The target, an antitoxin VbhA domain-containing protein: MLGAKMNITMLRRAVRLRIDAILEQANEDDRLYEKGVADGYIAALVDFKGLSAIEGVSMTEDAKQAYLKQ

The starting design, an 81-residue minibinder: KSKKLALRNFEELLKKNGISLEVIKEVMAEFERKVDKIIADIKRRAPDMGEEEEDELIDRLIELYFYVLGKAFILQKRLNQ

A model of the two together, with the target as the first chain:
Amino acid sequence: MLGAKMNITMLRRAVRLRIDAILEQANEDDRLYEKGVADGYIAALVDFKGLSAIEGVSMTEDAKQAYLKQ
Amino acid sequence: KSKKLALRNFEELLKKNGISLEVIKEVMAEFERKVDKIIADIKRRAPDMGEEEEDELIDRLIELYFYVLGKAFILQKRLNQ
Repeated sequence: MLGAKMNITMLRRAVRLRIDAILEQANEDDRLYEKGVADGYIAALVDFKGLSAIEGVSMTEDAKQAYLKQ
Repeated sequence: KSKKLALRNFEELLKKNGISLEVIKEVMAEFERKVDKIIADIKRRAPDMGEEEEDELIDRLIELYFYVLGKAFILQKRLNQ
């Protein structure tokens, strides 16, 4: 067996965790860095793991809103 | 090929996020160096790079996407100050 691949449900959950990490940062530089991490992960999932472009845009908007809440 | 796709798509991602040409040049150089190192490491173990090796490359590219994009945002913010 080649080892377990993450299915799209697990990948979506991983993205949500990265977005939530933005909310946990105390300072602006850390929040900006974590937004970049979340956005990069979303983009990579669209490019390589089958996340739809529509869902990618939606999740990227969620990351932006999380960043702006603080 | 996954390398060419990643380079093209990541550069477009930087442009889409308003990253300046100067930061893009630096960040893309680092990105490609890291991609080449990943490929070289995988090929050392399995020169023919079958499906398993391509899947490993993709997983490491995903990690590289988020690491480098986070760094690019910080570098761009510092230029804007």

The site was a mostly helical surface running from the target's Asp29 and Leu32 to Asp47 and Phe48. Between them, Gly36, Gly40, Ala43 and Ala44 formed a stretch of small residues bordered by Asp39 and Tyr41. The binder laid its third helix along this surface, with its first helix contributing near target Ala43 and Asp47. All structures and effects on binding described here were computed, not measured.

## Round 1: Positions 5, 67, 69 and 74

The first variant combined Leu5Arg, Tyr67Glu, Leu69Phe and Ile74Lys. Binder Leu69 had rested on target Gly36, Asp39 and Gly40, and Ile74 on Asp29, Leu32 and Tyr33, while Leu5 and Tyr67 only grazed Phe48 and Tyr33, respectively. Computed binding went down, so the starting design remained the baseline, the best design so far. No reliable pose emerged, and no single mutation could be blamed.

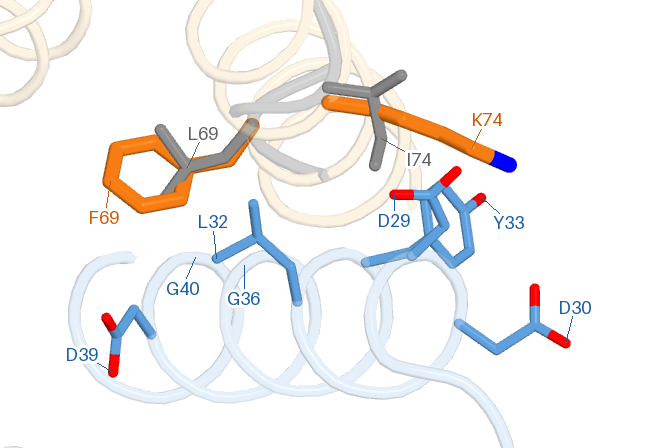
Leu69Phe and Ile74Lys near target Asp29, Leu32, Tyr33 and Asp39, with old side chains gray, new ones orange and target residues blue. In every panel, a dashed line is a polar contact in that particular model; the description keeps to bonds found in a majority of the models.

## Round 2: Positions 52, 65, 71 and 77

Glu52Val, Tyr65Met, Lys71Tyr and Lys77Tyr all fell in the third helix. Binder Tyr65 had hydrogen-bonded to target Asp47 and Lys77 had formed a salt bridge with Asp29; the other two hardly reached the target. The calculation disfavored the set. The variant could not be placed reliably, though losing both polar links was a plausible cost.

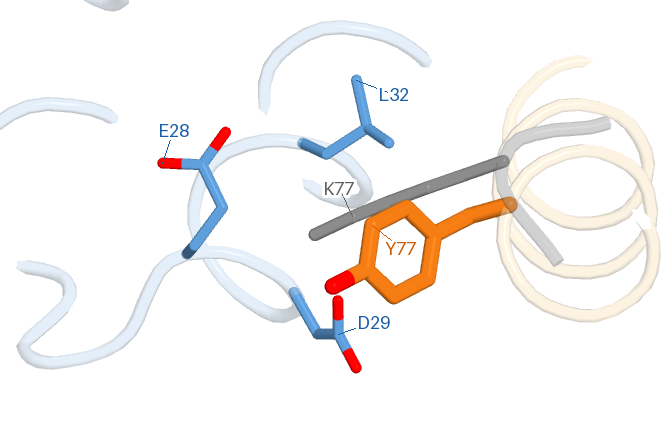
Lys77Tyr, overlaid on the earlier pose, near target Glu28, Asp29 and Leu32.

## Round 3: Leu13Ala

Leu13Ala shortened a first-helix side chain that sat against target Ala43. It was predicted to destabilize the complex and was dropped. The binding geometry was uncertain, but alanine was probably too short to replace the leucine's packing.

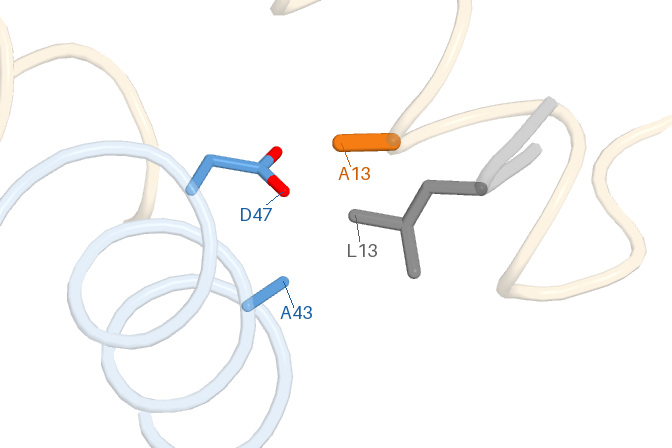
Leu13Ala beside target Ala43 and Asp47.

## Round 4: Phe73Tyr

Phe73Tyr added a hydroxyl to a third-helix ring lying across target Leu32, Lys35 and Gly36. Computed binding went up, and this became the baseline. The tyrosine kept those contacts and also reached target Asp39, forming a hydrogen bond. The gain likely came from giving that carboxylate a donor without sacrificing ring packing.

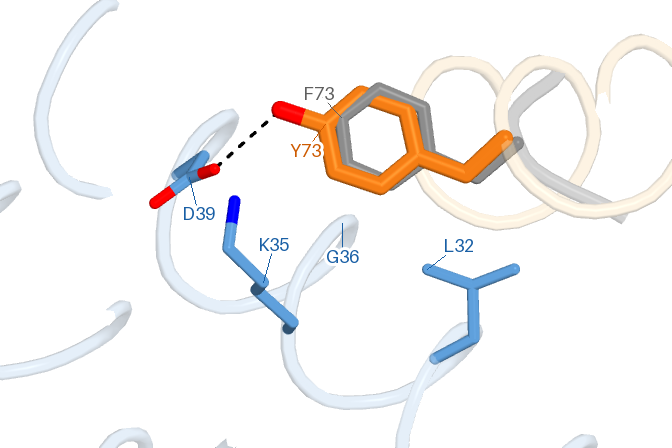
Phe73Tyr with target Leu32, Lys35, Gly36 and Asp39.

## Round 5: Positions 6, 13, 58 and 73

Ala6Met, Leu13Ile, Ile58Val and Tyr73Val came together. Binder Ala6 had skimmed target Phe48, Ile58 had pressed against it, Leu13 had met Ala43, and Tyr73 had spanned Leu32 to Asp39. The combination was strongly disfavored by the calculation and gave no dependable pose. Losing the tyrosine was a reasonable suspect, though not isolated here.

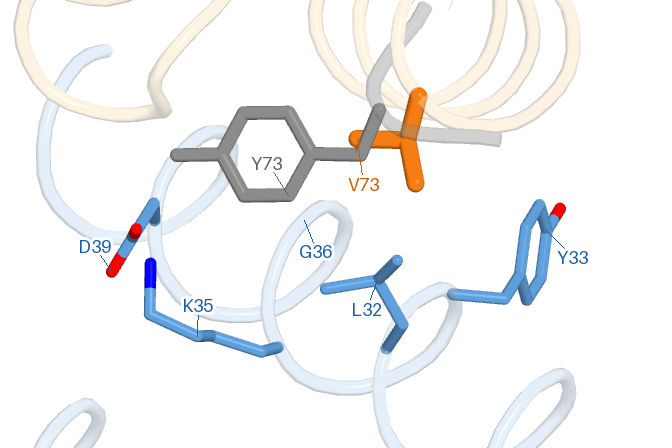
Tyr73Val facing target Leu32, Lys35, Gly36 and Asp39.

## Round 6: Gly70Met

Gly70Met introduced a long side chain where the third helix passed close to target Tyr33, Gly36 and Val37. Computed binding dropped sharply, and glycine stayed. There was no trustworthy pose to inspect, but the helices probably approached too closely to admit methionine.

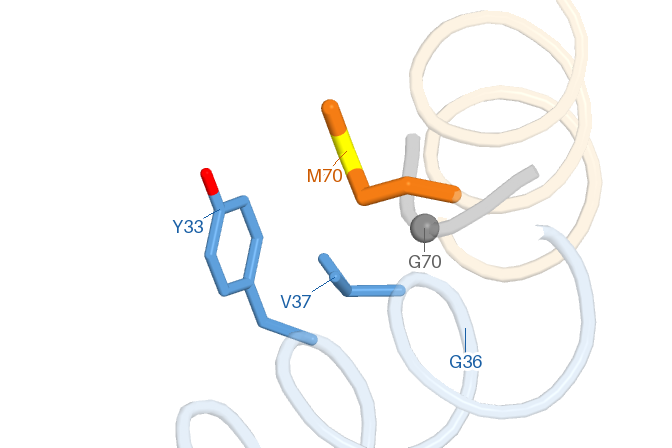
Gly70Met opposite target Tyr33, Gly36 and Val37.

## Round 7: Tyr67Glu

Tyr67Glu, now made alone, replaced a third-helix ring that brushed target Tyr33. The calculation favored it, and it joined the baseline. Glutamate touched Tyr33 just as lightly, so the contacts did not explain the gain. Its presence in the disfavored set of round 1 showed how a group can conceal a useful mutation.

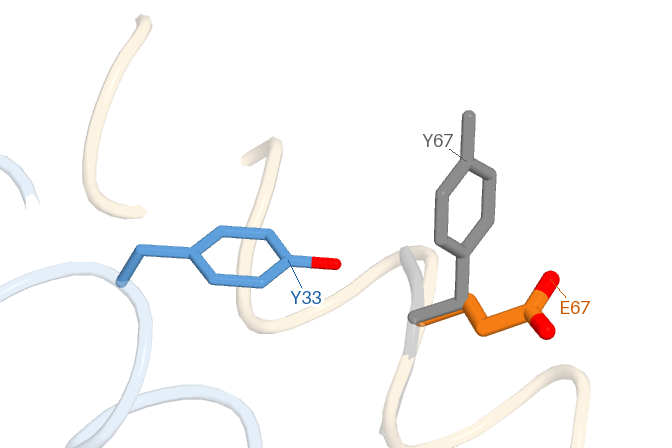
Tyr67Glu next to target Tyr33.

## Round 8: Positions 9, 51, 61 and 71

This variant carried Asn9Tyr, Glu51Asp, Leu61Val and Lys71Arg. Binder Asn9 had lain against target Asp47 and Leu61 against Phe48; Lys71 grazed Tyr33, and Glu51 had no lasting contact. The set was predicted to destabilize the complex severely and was discarded. Crowding near target Asp47 was one possibility, but the pose was too uncertain to tell.

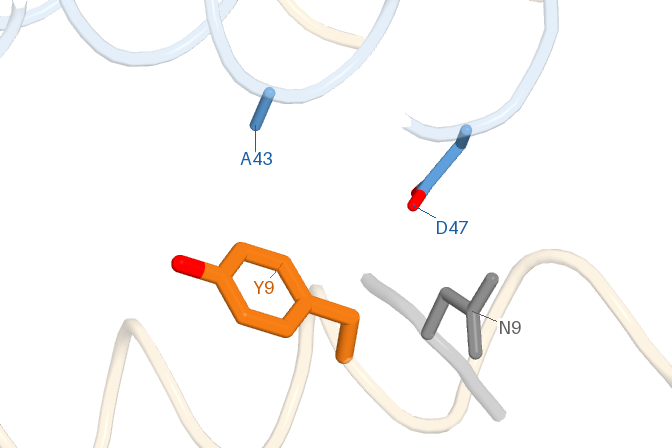
Asn9Tyr, overlaid on the earlier pose, near target Ala43 and Asp47.

## Round 9: Tyr73Arg

Tyr73Arg exchanged the ring that covered target Leu32, Lys35 and Gly36 and bonded to Asp39 for a flexible cation. Computed binding fell far below the baseline, with no convincing pose. Arginine could in principle pair with the aspartate, but apparently could not substitute for the ring's packing.

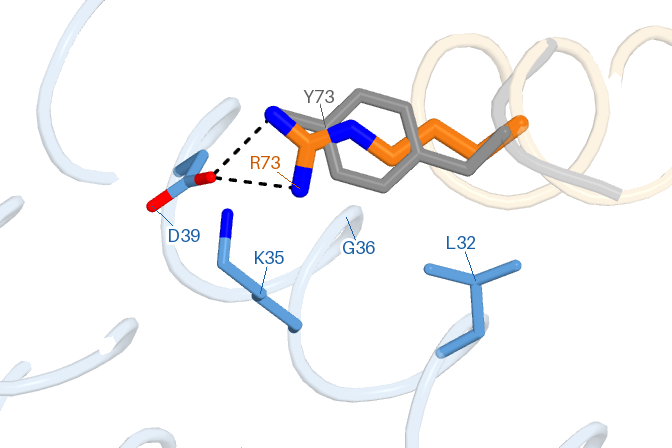
Tyr73Arg among target Leu32, Lys35, Gly36 and Asp39.

## Round 10: Tyr73Thr

Tyr73Thr replaced the same ring, which stretched from target Leu32 to Asp39, with a short side chain bearing its own hydroxyl. The calculation strongly disfavored it, so tyrosine stayed. Threonine contacted only Leu32, and a new salt bridge from binder Asp55 to target Lys5 did not compensate. A hydroxyl seemed useful here only with the ring's reach and surface.

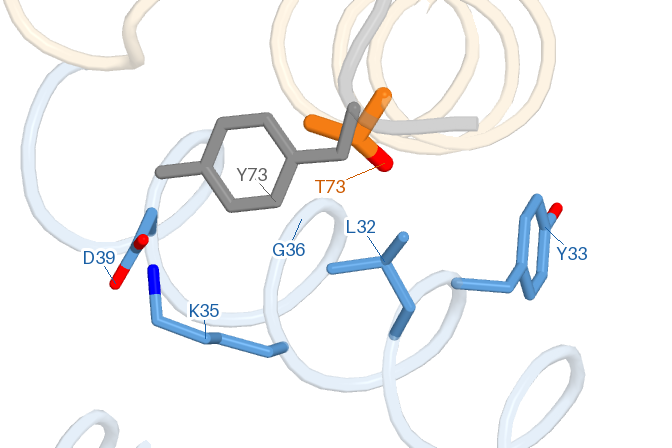
Tyr73Thr with target Leu32, Tyr33, Lys35, Gly36 and Asp39.

## Round 11: Positions 17, 62, 73 and 77

Asn17Glu, Ile62Lys, Tyr73Arg and Lys77Arg were tried jointly. Binder Asn17 had skimmed target Asp39, Ile62 had nestled among Tyr41, Ala44, Phe48 and Lys49, and Tyr73 and Lys77 had engaged Asp39 and Asp29. Computed binding went down steeply, and the pose was unresolved. Tyr73Arg had been very costly alone, so the result said little about its companions.

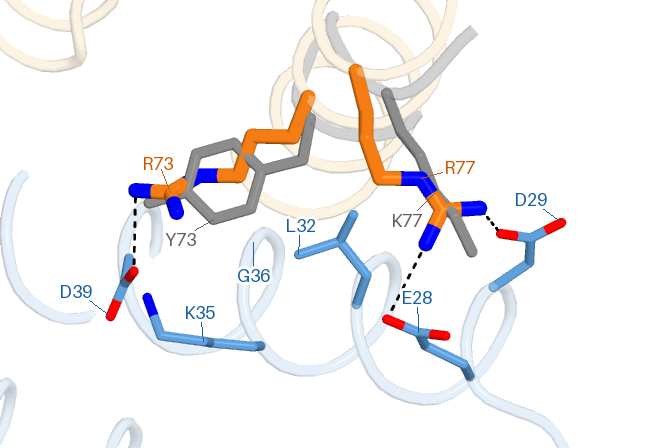
Tyr73Arg and Lys77Arg near target Asp29, Leu32, Lys35 and Asp39.

## Round 12: Asn9Leu

Asn9Leu swapped the first-helix amide beside target Asp47 for a hydrocarbon of similar size. A large destabilization was predicted, and asparagine was retained. Leucine leaned on target Phe48 instead, while binder Leu61 lost that contact and Tyr65 lost both its packing against Ala43 and its hydrogen bond to Asp47. A nonpolar residue here appeared to disturb the whole surrounding cluster.

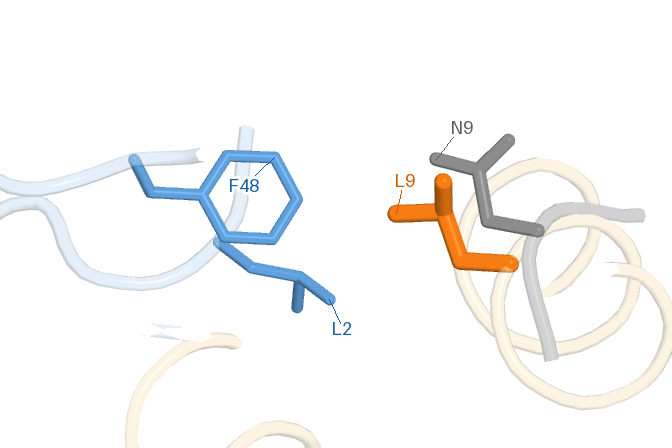
Asn9Leu near target Leu2 and Phe48, with the old binder overlaid on the new pose.

## Round 13: Glu67Trp

Glu67Trp put a large aromatic where glutamate had lightly touched target Tyr33. It was heavily disfavored by the calculation, leaving the baseline unchanged. Tryptophan made only the same marginal contact. Taken with round 7, this suggested that bulky rings suited the position poorly, although the contacts did not show why.

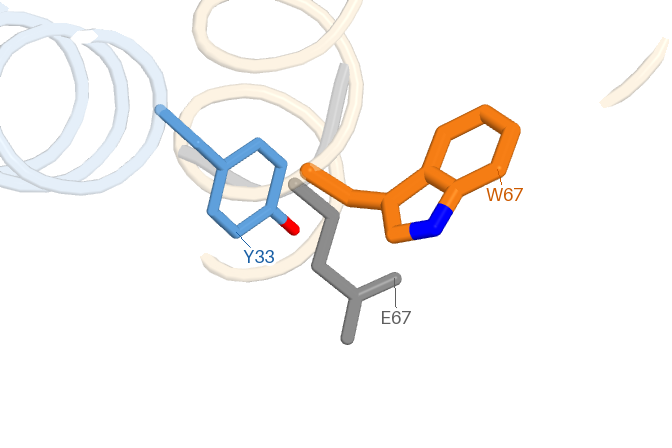
Glu67Trp beside target Tyr33.

## Round 14: Phe66Gly

Phe66Gly removed a third-helix ring that lay on target Val37, Gly40 and Tyr41. The mutation was predicted to stabilize the complex and was carried forward. Glycine only skimmed those residues and Gly36, but neighboring binder Tyr65 now also rested on target Gly40. Although glycine usually costs helix stability, removing the ring may have let the helices settle closer together.

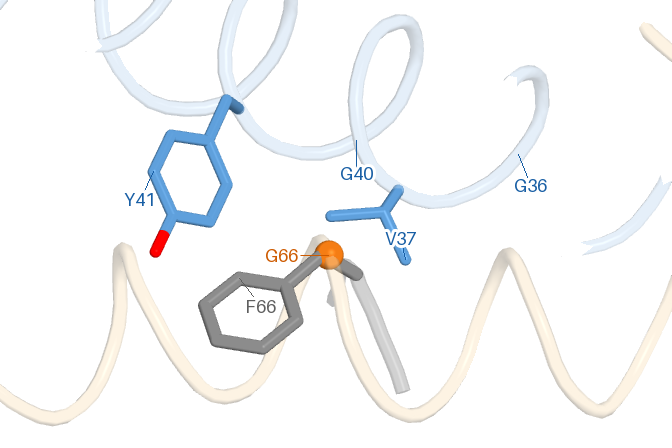
Phe66Gly opposite target Gly36, Val37, Gly40 and Tyr41.

## Round 15: Positions 55, 65, 69 and 74

Asp55Asn, Tyr65Phe, Leu69Lys and Ile74Thr ran along the third helix. Binder Asp55 had no persistent partner, Tyr65 hydrogen-bonded to target Asp47, Leu69 covered Gly36, Asp39 and Gly40, and Ile74 met Asp29, Leu32 and Tyr33. Computed binding fell greatly, and none was kept.

Binder Phe65 lost target Ala43 and Asp47, Thr74 retained only Tyr33, and Leu61 left Phe48. Together these losses probably outweighed a new salt bridge between binder Lys69 and target Asp39.

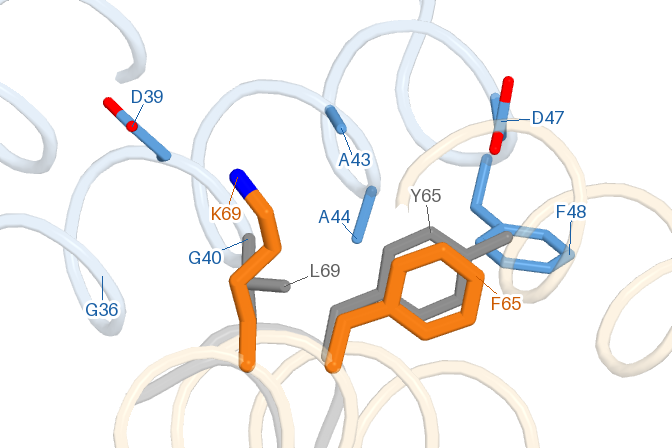
Tyr65Phe and Leu69Lys along target Gly36, Asp39, Gly40, Asp47 and Phe48.

## Round 16: Positions 1, 21, 61 and 62

Lys1Phe, Leu21Pro, Leu61Val and Ile62Lys were combined. Neither the binder's terminal Lys1 nor its second-helix Leu21 had steadily contacted the target; Leu61 touched target Phe48, and Ile62 touched Ala44, Leu45 and Lys49. The calculation favored the set, which became the baseline.

Binder Phe1, Val61 and Lys62 all met target Phe48, and Lys62 also lay along Tyr41, Ala44 and Leu45, while Pro21 stayed off the interface. Binder Asn9 lost a hydrogen bond to target Asp47, and Asp59 its salt bridge to Lys49. Fuller packing around Phe48 may have repaid those losses, but no mutation could be credited individually.

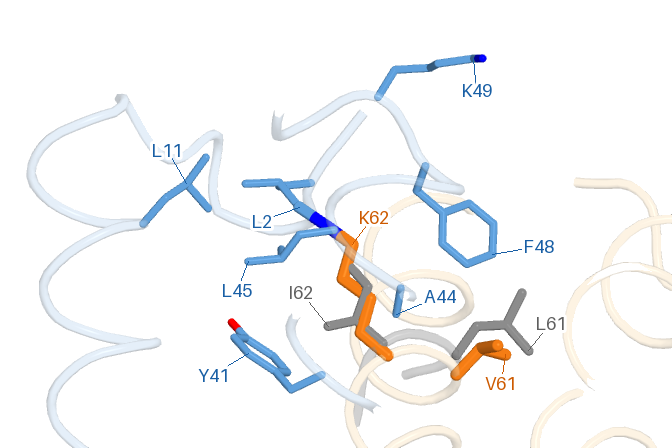
Ile62Lys and Leu61Val near target Tyr41, Ala44, Leu45, Phe48 and Lys49.

## Round 17: Glu67Pro

Glu67Pro placed proline in the third helix, where glutamate grazed target Tyr33. Computed binding was essentially unchanged, and glutamate stayed. Proline brushed target Tyr33 and Val37, while binder Lys62 lost its packing against Tyr41 and Leu45. This suggested that avoiding aromatic bulk mattered more at position 67 than carrying a negative charge.

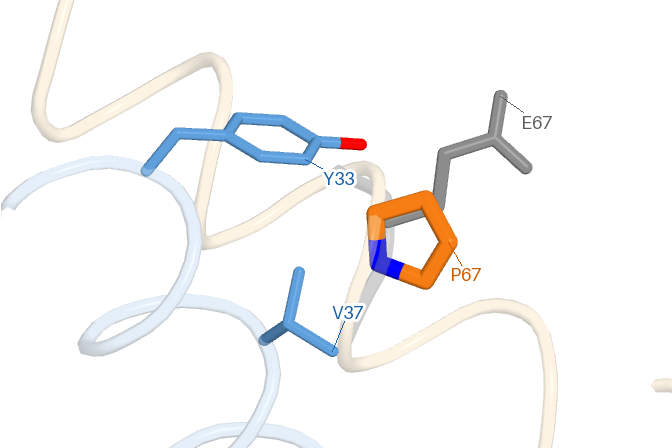
Glu67Pro beside target Tyr33 and Val37.

## Round 18: Asn9Arg

Asn9Arg lengthened the first-helix side chain resting on target Asp47 and made it positive. The calculation neither favored nor disfavored it, so the baseline stood. Arginine kept the contact and hydrogen-bonded to the backbone of Asp47, but also approached target Lys49. Repulsion between the like charges may have offset the new bond.

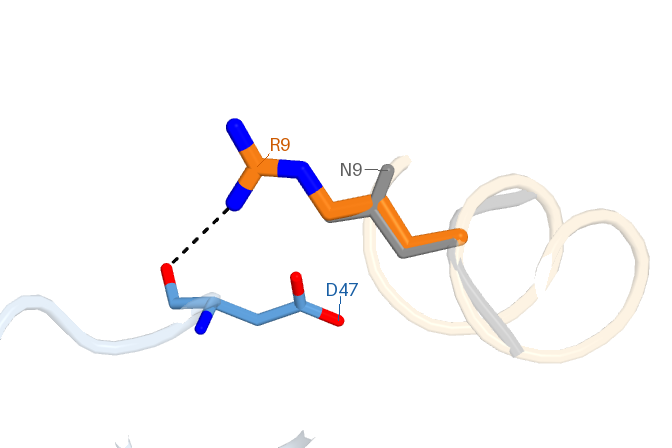
Asn9Arg next to target Asp47.

## The resulting design

The best design overall was that of round 16: FSKKLALRNFEELLKKNGISPEVIKEVMAEFERKVDKIIADIKRRAPDMGEEEEDELIDRVKELYGEVLGKAYILQKRLNQ

It carried Lys1Phe, Leu21Pro, Leu61Val, Ile62Lys, Phe66Gly, Tyr67Glu and Phe73Tyr, and its computed binding was far above that of the start. Its confidently predicted interface also included salt bridges from binder Asp55, Glu63 and Lys77 to target Lys5, Arg18 and Asp29, respectively.

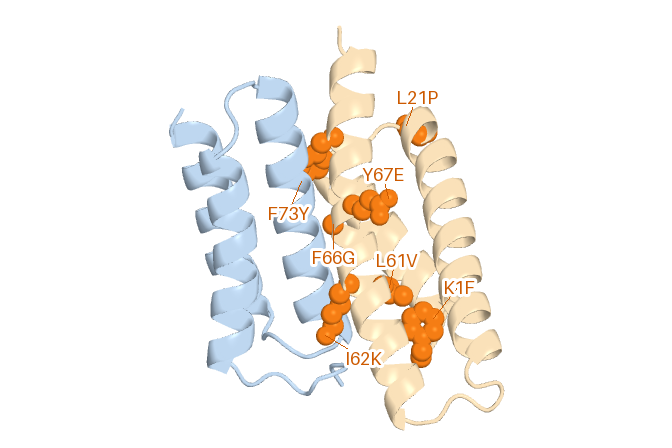
The final complex, with the target pale blue, the binder pale orange and side chains that differ from the start as orange spheres.

## What the target wanted

The predictions favored a helix anchored by two tyrosines, each combining ring packing with a hydrogen bond to a target aspartate. The evidence was clearest for binder Tyr73 at Asp39, since Tyr65 at Asp47 was only mutated in groups. Between them, glycine was preferred at binder positions 66 and 70, facing the target's Gly36 to Gly40 stretch.

The favored design also kept hydrophobic Leu13, Leu69 and Ile74, paired Lys77 with target Asp29, and surrounded target Phe48 with Phe1, Ile58, Val61 and Lys62, though of these only Leu13 was tested alone. Binder position 9 did best with a polar side chain, asparagine or arginine, beside target Asp47.

The calculations argued against bulk at binder positions 66 and 70, aromatic rings at 67, leucine at 9, shortening Leu13, and trading the ring at 73 for a short or positively charged side chain.